Mutations in a nanobody against UPF0235 protein MGEO_18590

The target is UPF0235 protein MGEO_18590 from Rhodobacterales.

Target sequence: MSKNSLASFAQSGATLAVRVTPNARANKVEIEDETIKISVTAPPADGKANAAVIKLLSKALGVAKTRLNLVQGHKGRDKVFRLD

Starting nanobody, numbered sequentially along the chain: EVQLVESGGGLVQAGDSLRLSCTASGRTGVSFSTAWFRQAPGKEREFVSVIRSLSRSIDYADSVRGRFSISADSAKNTVYLQMNSLKPEDTAVYYCAVAGYSTFGSSRDESVYNHWGQGTQVTVSS

Predicted structure:
């Protein structure tokens, strides 16, 4: 969950596969194989989990939140983001 | 786009060593996994080894664990496969492959790789 821990992957046009666990005990960012795993304490409802994921992912990448676009998996736990 | 060129293959005797190289050119920036696969005559292509950029981990097929070693030289855009204690069963065309995307699939699975080299032949005689 360190700020900039994924900064080397923060290139425009990058696509990032993220597996989300909402309602977790703590916010965290982990890597398993080549999948980014993000746990958020936020519930899945009303986009709350998605907003928390964007906050954590943008911090790890060292980029503004507005550069992240959810392009796949709007309602599922397996999401694909594109970095503008 | 990325182009991959393997080198270092050849004909050797059982027990010998070889080092394969996979050099990338025309880079698009970030690479997530680089792997070696091999295909023996009449067999399906199989996973050999992977070096993972996100998880910063290395993995090997059980058949080569302890004998093969994968490494990278990022300054040369090159990944190596050091193959020691070679056996006739290691005879195959060896391919390097790169995943240019983070993915949900296993890095052991050939389907997650979108760039492939042409292959280099390794032949191990008894």
């Amino acid at each position: 969950m360190s700020k900039n821990s994924l900064a080397s992957f923060a290139q425009s046009g990058a696509t990032l596969a993220v597996r989300v666990t909402p309602n977790a005990r703590a916010n965290k960012v982990e890597i398993e194989d080549e999948t980014i795993k993000i746990s958020v304490t936020a519930p899945p409802a009303d986009g709350k989990a998605n907003a928390a994921v964007i906050k954590l992912l943008s911090k790890a990448l060292g980029v503004a939140k507005t550069r992240l676009n959810l392009v796949q998996g709007h309602k599922g736990r397996d999401k694909v983001f594109r970095l503008d | 786009e990325v182009q991959l060129v393997e080198s270092g293959g050849g004909l050797v005797q059982a027990g010998d060593s070889l080092r394969l190289s996979c050099t990338a050119s025309g880079r698009t920036g970030v690479s997530f996994s680089t792997a070696w696969f091999r295909q023996a005559p009449g067999k399906e292509r199989e996973f050999v080894s992977v070096i993972r950029s996100l998880s910063r981990s290395i993995d090997y097929a059980d058949s080569v664990r302890g004998r093969f070693s994968i490494s990278a030289d990022s300054a040369k855009n090159t990944v190596y496969l050091q193959m020691n204690s070679l056996k006739p069963e290691d005879t195959a065309v060896y391919y390097c492959a790169v995943a240019g995307y983070s993915t949900f699939g296993s890095s052991r699975d050939e389907s997650v790789y979108n760039h492939w080299g042409q292959g280099t032949q390794v032949t191990v005689s008894s």

All structures and binding outcomes here are computed predictions, with no experimental measurements behind them.

1. Should the binder with S55A hold the target less well than the starting design? No, it is predicted to bind better. In CDR2, S55 hydrogen-bonds to the target's loop residues D33 and E34. Alanine gives up the hydroxyl but rests against D33 and keeps a backbone hydrogen bond to E34, while binder V30 gains one to target Q11. A small nonpolar group may fit beside this loop better than a polar one. S55A is carried forward.

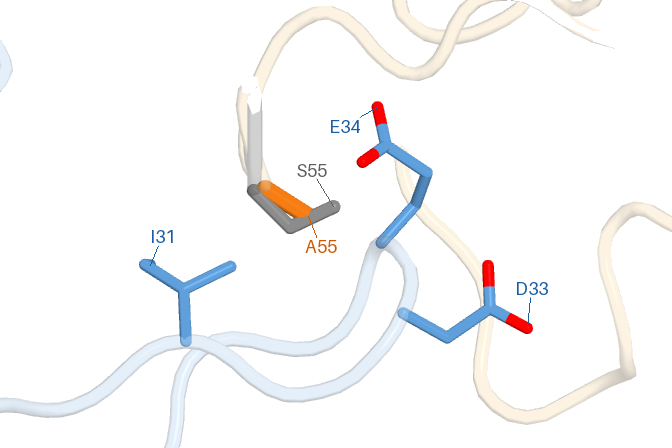
S55A beside target I31, D33 and E34, with the old side chain gray, the new one orange and the target's residues blue. Each close-up shows one of several predicted models, with close polar atoms joined by dashes; the description keeps to bonds found in a majority of the models.

2. What is S31I likely to do to target engagement? Probably nothing, as predicted binding is about that of the best design so far. Serine at this CDR1 position only grazes target F9, and isoleucine does the same, so the larger hydrophobic side chain seems to find little to cover. The mutation is not kept.

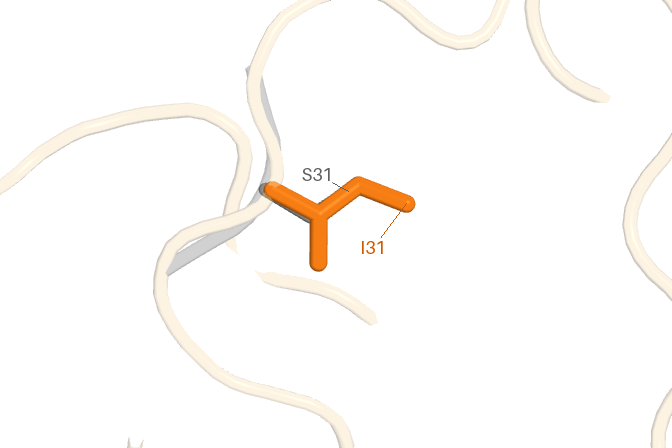
S31I, with no target residue near enough to be drawn.

3. Is L54V affinity-enhancing, affinity-reducing or neutral? It is predicted to be strongly affinity-reducing. Valine retains leucine's contacts with target F9, I31 and E34. Elsewhere, binder A55 leaves target D33, and binder S102 and T103 lose their backbone pairing with target T15 and E34, although S102 picks up other contacts. The shorter, beta-branched side chain may reach the same partners only by shifting the rest of the interface. L54 stays.

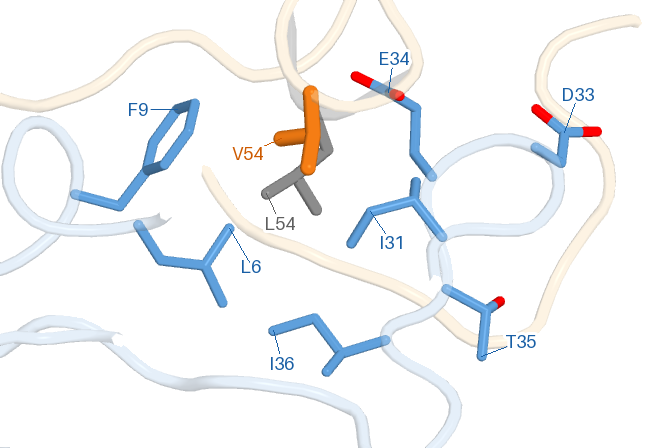
L54V among target residues including F9, I31 and E34.

4. Would S31I with A55S raise or lower binding relative to the best design so far? The pair is expected to lower it. I31 finds no lasting partner. S55 restores hydrogen bonds to target D33 and E34, but binder S53 and S107 lose backbone hydrogen bonds to that loop. Since S31I alone is neutral, the return to serine is the likelier cause, in agreement with design 1. Neither mutation is kept.

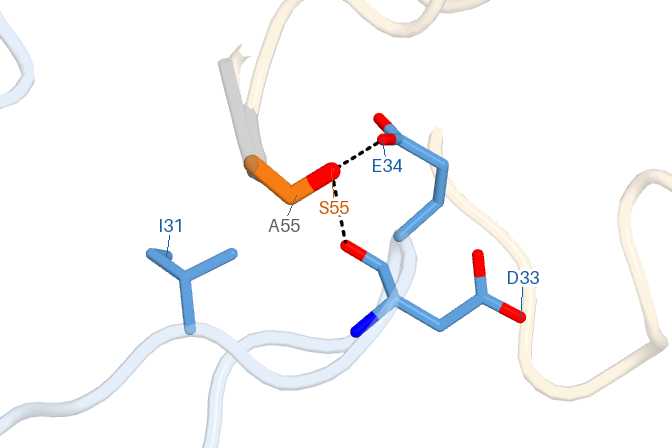
A55S next to target I31, D33 and E34.

5. Should the G105S variant bind worse than the best design so far? No, it is predicted to bind about as well. G105 in CDR3 just brushes target D33, and serine makes no persistent contact, so there is apparently little here for a small polar side chain to gain or disturb. Glycine is retained.

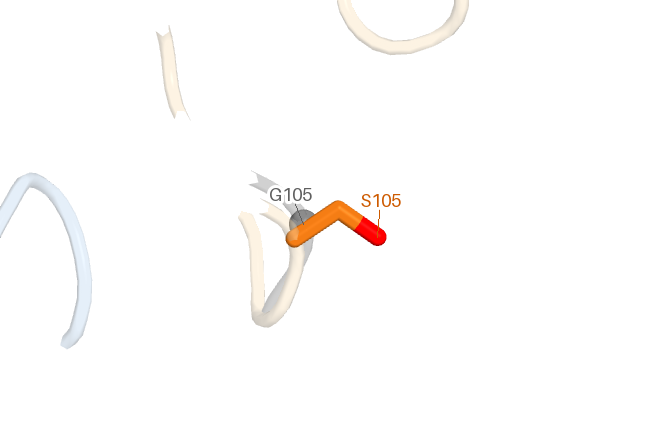
G105S, with no target residue close enough to show.

6. How would F32S with F104L affect target engagement? Weaker engagement is predicted. Binder F32 lies against target F9 and L16, and serine loses both. Binder F104 spreads across the target's strands at A17, V18, R19, T35, D78 and K79, whereas leucine reaches only A17, V18 and D78. New contacts from binder Y101 to target A14 and L16 apparently cannot compensate. Either missing ring could account for the decline, and both phenylalanines stay.

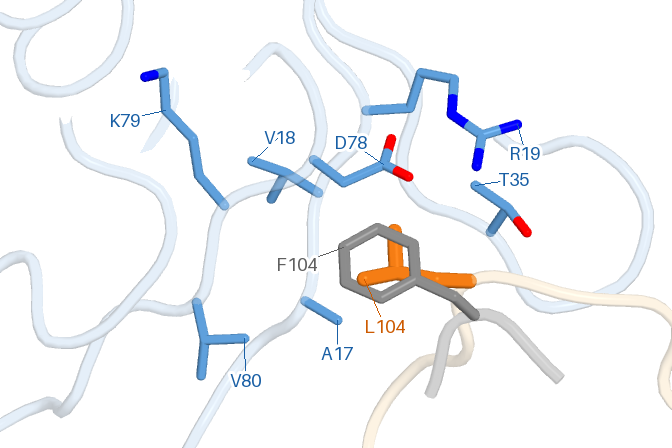
F104L against target strand residues including A17, V18, R19 and D78.

7. Does S102W enhance affinity, reduce it or leave it alone? It reduces the computed affinity. In CDR3, S102 pairs backbone to backbone with target T15 and hydrogen-bonds to the backbone of A17. Tryptophan trades these for contact with target E34 and a hydrogen bond to T35, while binder V30, F32 and S53 also lose interactions. The large ring seems unable to sit along the strand as serine does. S102 stays.

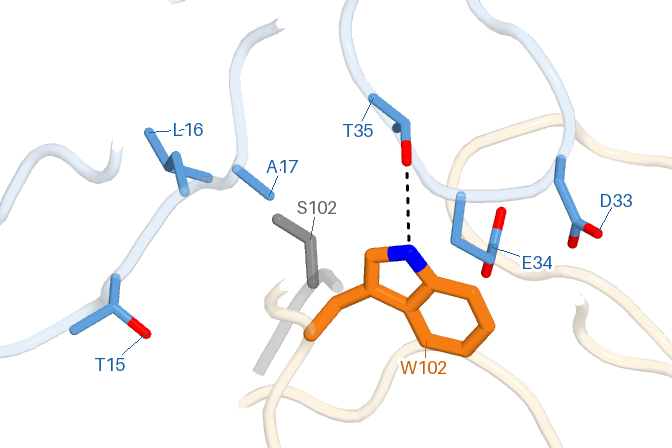
S102W with target T15, L16, A17, D33, E34 and T35.

8. Against the best design so far, would S102L with T103K raise or lower binding? Lower it, according to the prediction. L102 keeps the backbone pairing with target T15 and touches L16, A17, E34 and I36, but loses the hydrogen bond to A17. Binder T103 has backbone hydrogen bonds to target E34 and T35, whereas lysine merely skims A17. Added nonpolar contact seems a poor exchange for these bonds, though the mutations' effects cannot be separated. Both are dropped.

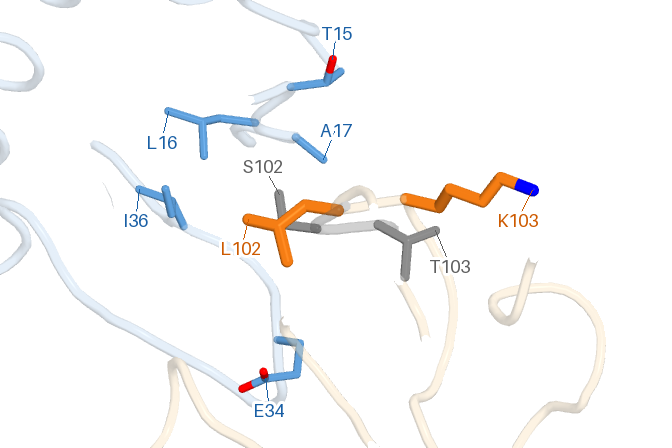
S102L and T103K near target T15, L16, A17, E34 and I36.

9. Should a design with V30H and S107K bind worse than the best design so far? Yes, it is predicted to bind far worse. Binder V30 contacts target F9 and Q11, and binder S107 hydrogen-bonds to target D33. The mutated binder cannot be placed reliably, so there are no new contacts to explain the result. Larger side chains may crowd either site, even though lysine's charge would seem to suit an aspartate. Neither is kept.

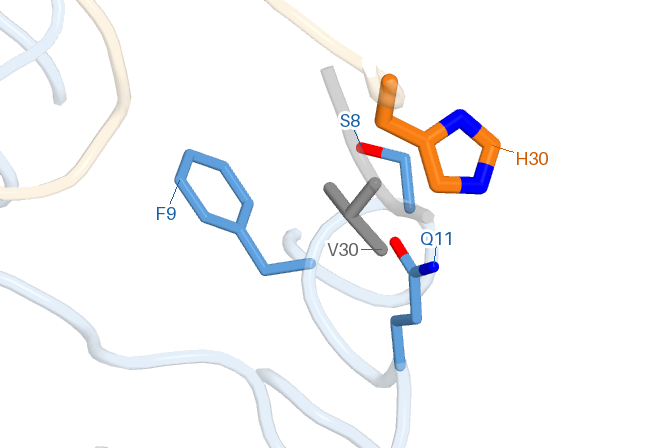
V30H with target S8, F9 and Q11.

10. What follows for target engagement from L54M with G105R? Engagement is predicted to be stronger. Methionine keeps leucine's contacts with target F9, I31 and E34 and extends to L6 and I36, suggesting that a long, flexible chain suits this hydrophobic patch. Binder S33 gains a hydrogen bond to target E34, although CDR2 loses its backbone bonds to that residue. R105, like glycine, hardly meets target D33. The contacts point toward methionine, but neither mutation is tested alone. Both are carried forward with S55A.

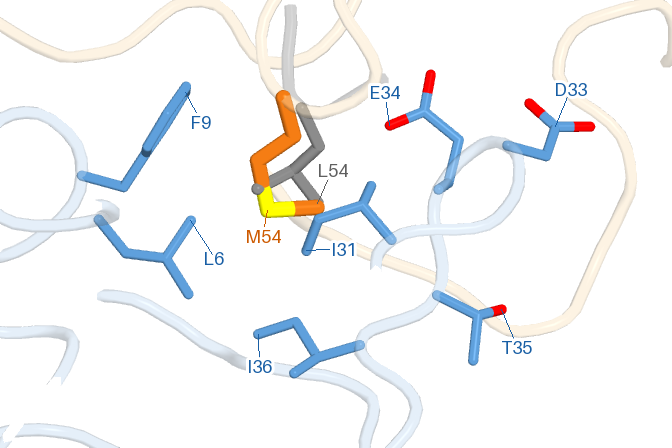
L54M among target residues including L6, F9, I31 and I36.

11. Is V30G with M54L affinity-enhancing, affinity-reducing or neutral? As modelled, it is affinity-reducing. Glycine loses valine's contact with target F9 and its backbone hydrogen bond to Q11. Leucine withdraws from target L6 and I36, though it recovers a backbone bond to E34. Both mutations remove nonpolar contact around the target's helix, so either may contribute. V30 and M54 stay.

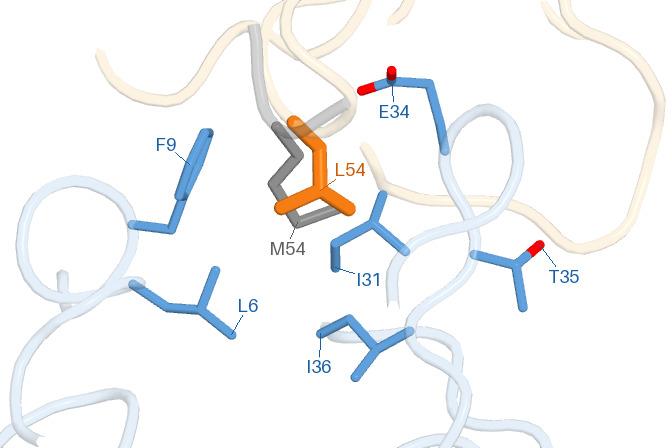
M54L with target L6, F9, I31, E34, T35 and I36.

12. Would S31D with S102F be expected to raise or lower binding? Lower it, and far below the best design so far in the prediction. D31 meets target S8, while F102 touches a broad area including target F9, L16, I31 and I36. However, its backbone pairing moves from target T15 to A17, and binder V30, F32 and S33 lose interactions with target Q11, L16 and E34, respectively. The ring may win its contacts by displacing its neighbours, although D31 could also contribute. Both are dropped.

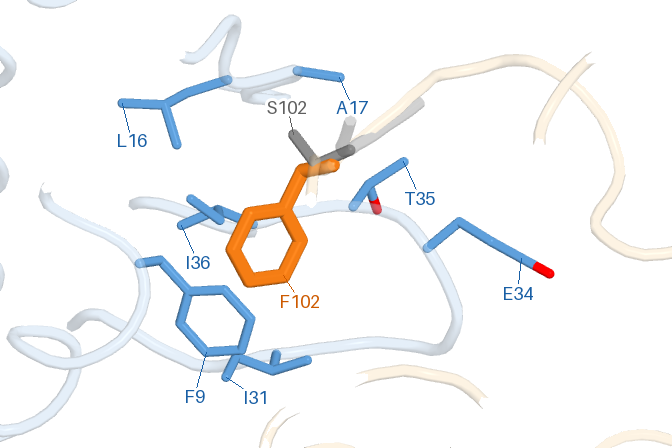
S102F among target residues including F9, L16, A17 and I36.

13. Should the F32R variant bind less well than the best design so far? Yes, its predicted binding is much weaker. Arginine replaces the ring's contacts with target F9 and L16 by a hydrogen bond to Q11. Binder V30 loses its own bond to Q11, and binder M54 comes away from target L6 and E34. This single mutation suggests that the surface at F9 and L16 prefers a hydrophobic partner to a charged one. F32 stays.

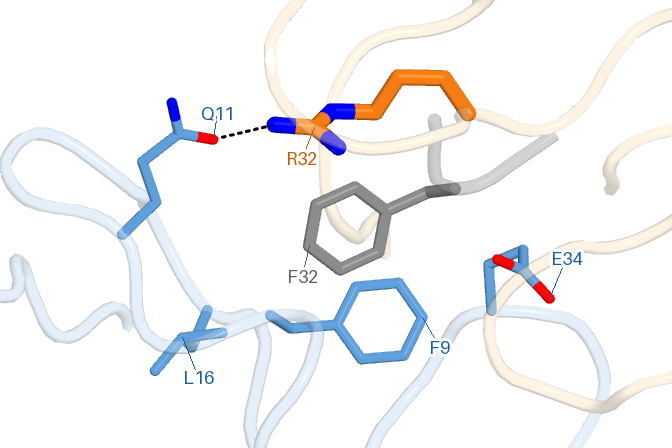
F32R beside target F9, Q11, L16 and E34.

14. How is target engagement likely to change with G29S and A99L? It is expected to strengthen. S29, like glycine, makes only glancing contact with target Q11. A99 has no lasting partner, but leucine reaches target E34, and binder S102 now also leans on target A17. Leucine may fill spare room beside the glutamate, though an effect of serine on the shape of CDR1 is also possible. Both mutations join the best design so far.

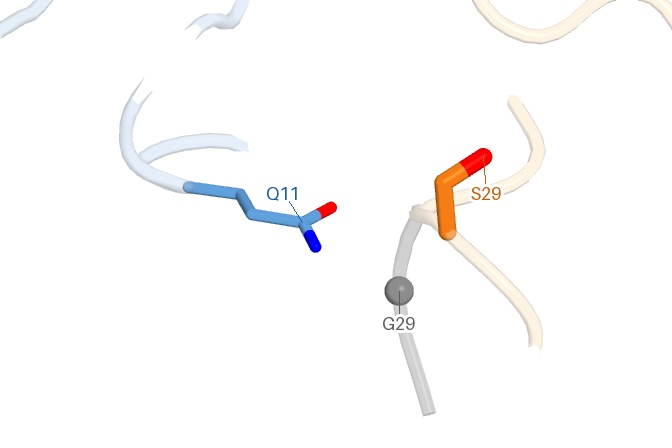
G29S near target Q11.

15. Does V30A with T103V count as affinity-enhancing, affinity-reducing or neutral? The prediction is a large reduction in affinity. A30 loses valine's hold on target F9 and Q11. V103 preserves the backbone hydrogen bonds to target E34 and T35 but no longer nestles against E34, and binder S102 loses its pairing with target T15. The shortening at position 30 echoes design 11, but again a second mutation clouds the cause. Neither is kept.

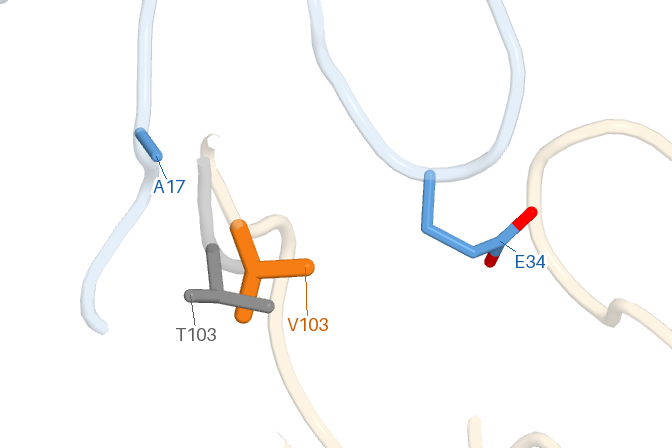
T103V with target A17 and E34.

16. Relative to the best design so far, would M54L with L99R raise or lower binding? It is predicted to lower it sharply. Leucine again falls short of target L6 and I36. R99 still touches target E34 but forms no salt bridge, and binder S33, T103 and S107 each lose an interaction with that glutamate. Arginine may disturb a crowded site despite its complementary charge, though its share of the loss is unknown. M54 and L99 stay.

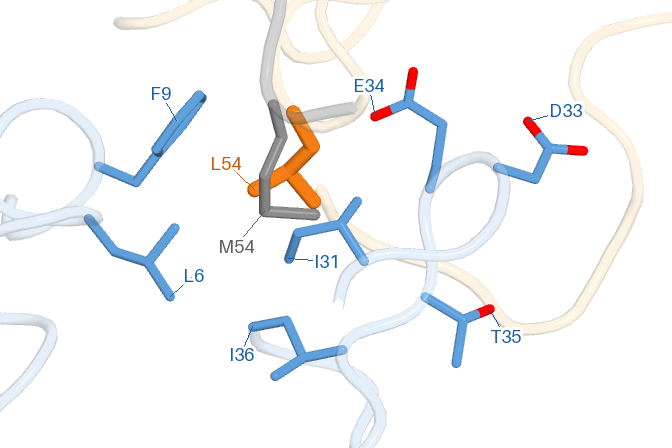
M54L amid target residues including L6, F9, E34 and I36.

17. Should F104S with S107N bind worse than the best design so far? Yes, far worse binding is expected. The mutations remove the ring that covers the target's strands and alter the serine that hydrogen-bonds to target D33. No dependable arrangement of the complex emerges, so contacts cannot settle the cause, although a need for the ring would fit design 6. Both are dropped.

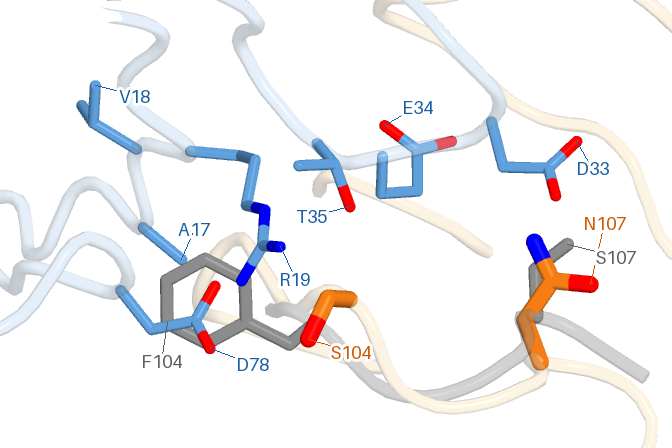
F104S and S107N with target residues including A17, R19, D33 and D78.

18. What would M54Y do to target engagement? Much weaker engagement is predicted. Tyrosine still meets target L6, F9 and I31 and adds a hydrogen bond to S8, but it loses E34 and I36. Binder V30 also parts from target Q11, and binder S53 from target F9. The rigid ring probably cannot follow the patch as methionine does, and so unsettles nearby contacts. M54 stays.

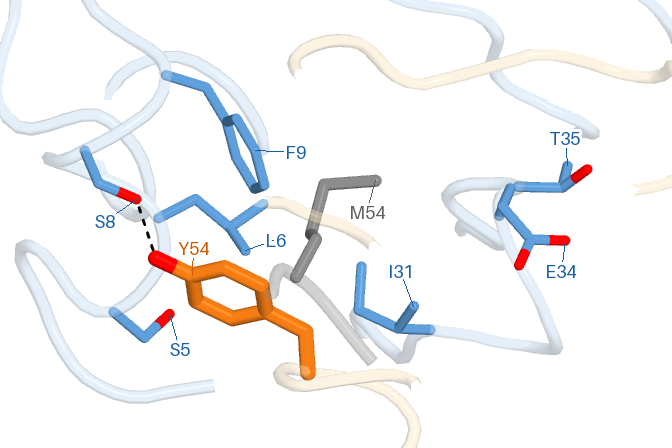
M54Y beside target residues including L6, S8, F9 and I31.

The best overall is design 14, which carries G29S, L54M, S55A, A99L and G105R. It is predicted to bind far better than the starting nanobody, and its interface is modelled with confidence.

Final sequence: EVQLVESGGGLVQAGDSLRLSCTASGRTSVSFSTAWFRQAPGKEREFVSVIRSMARSIDYADSVRGRFSISADSAKNTVYLQMNSLKPEDTAVYYCAVLGYSTFRSSRDESVYNHWGQGTQVTVSS

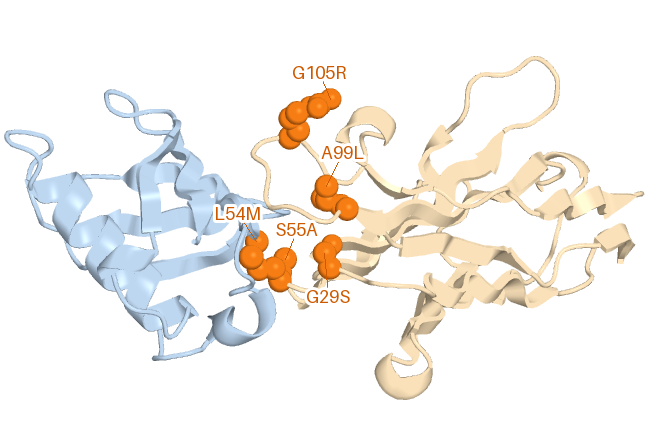
The whole final complex, with the target pale blue, the binder pale orange and side chains that differ from the start as orange spheres.

The predictions favor a binder that gives hydrophobic cover to the target's F9 and its neighbours. At binder position 54, the best designs have flexible methionine, which extends to target L6 and I36, while short valine and bulky tyrosine both fare far worse than the residues they replace. Binder V30 and F32 complete this cover, and designs that shrink them or make them polar lose ground. Over the target's strands, the broad ring of binder F104 appears preferable, although it is only changed alongside other residues.

Along target T15 to A17 and D33 to T35, the predictions favor small polar residues that preserve hydrogen bonds, many through the backbone: binder S102, T103 and S107. Bulk at position 102 is best avoided, even when it adds contacts. Around the target's acidic D33 and E34, binder R52 supplies a salt bridge and S33 a hydrogen bond, alanine is preferred to serine at 55, and leucine fits at 99. Extra positive charge is no shortcut to predicted affinity, since the designs containing R99 or K107 both fall far behind. Binder positions 31 and 105 lie at the margin, where the single mutations tried make little difference.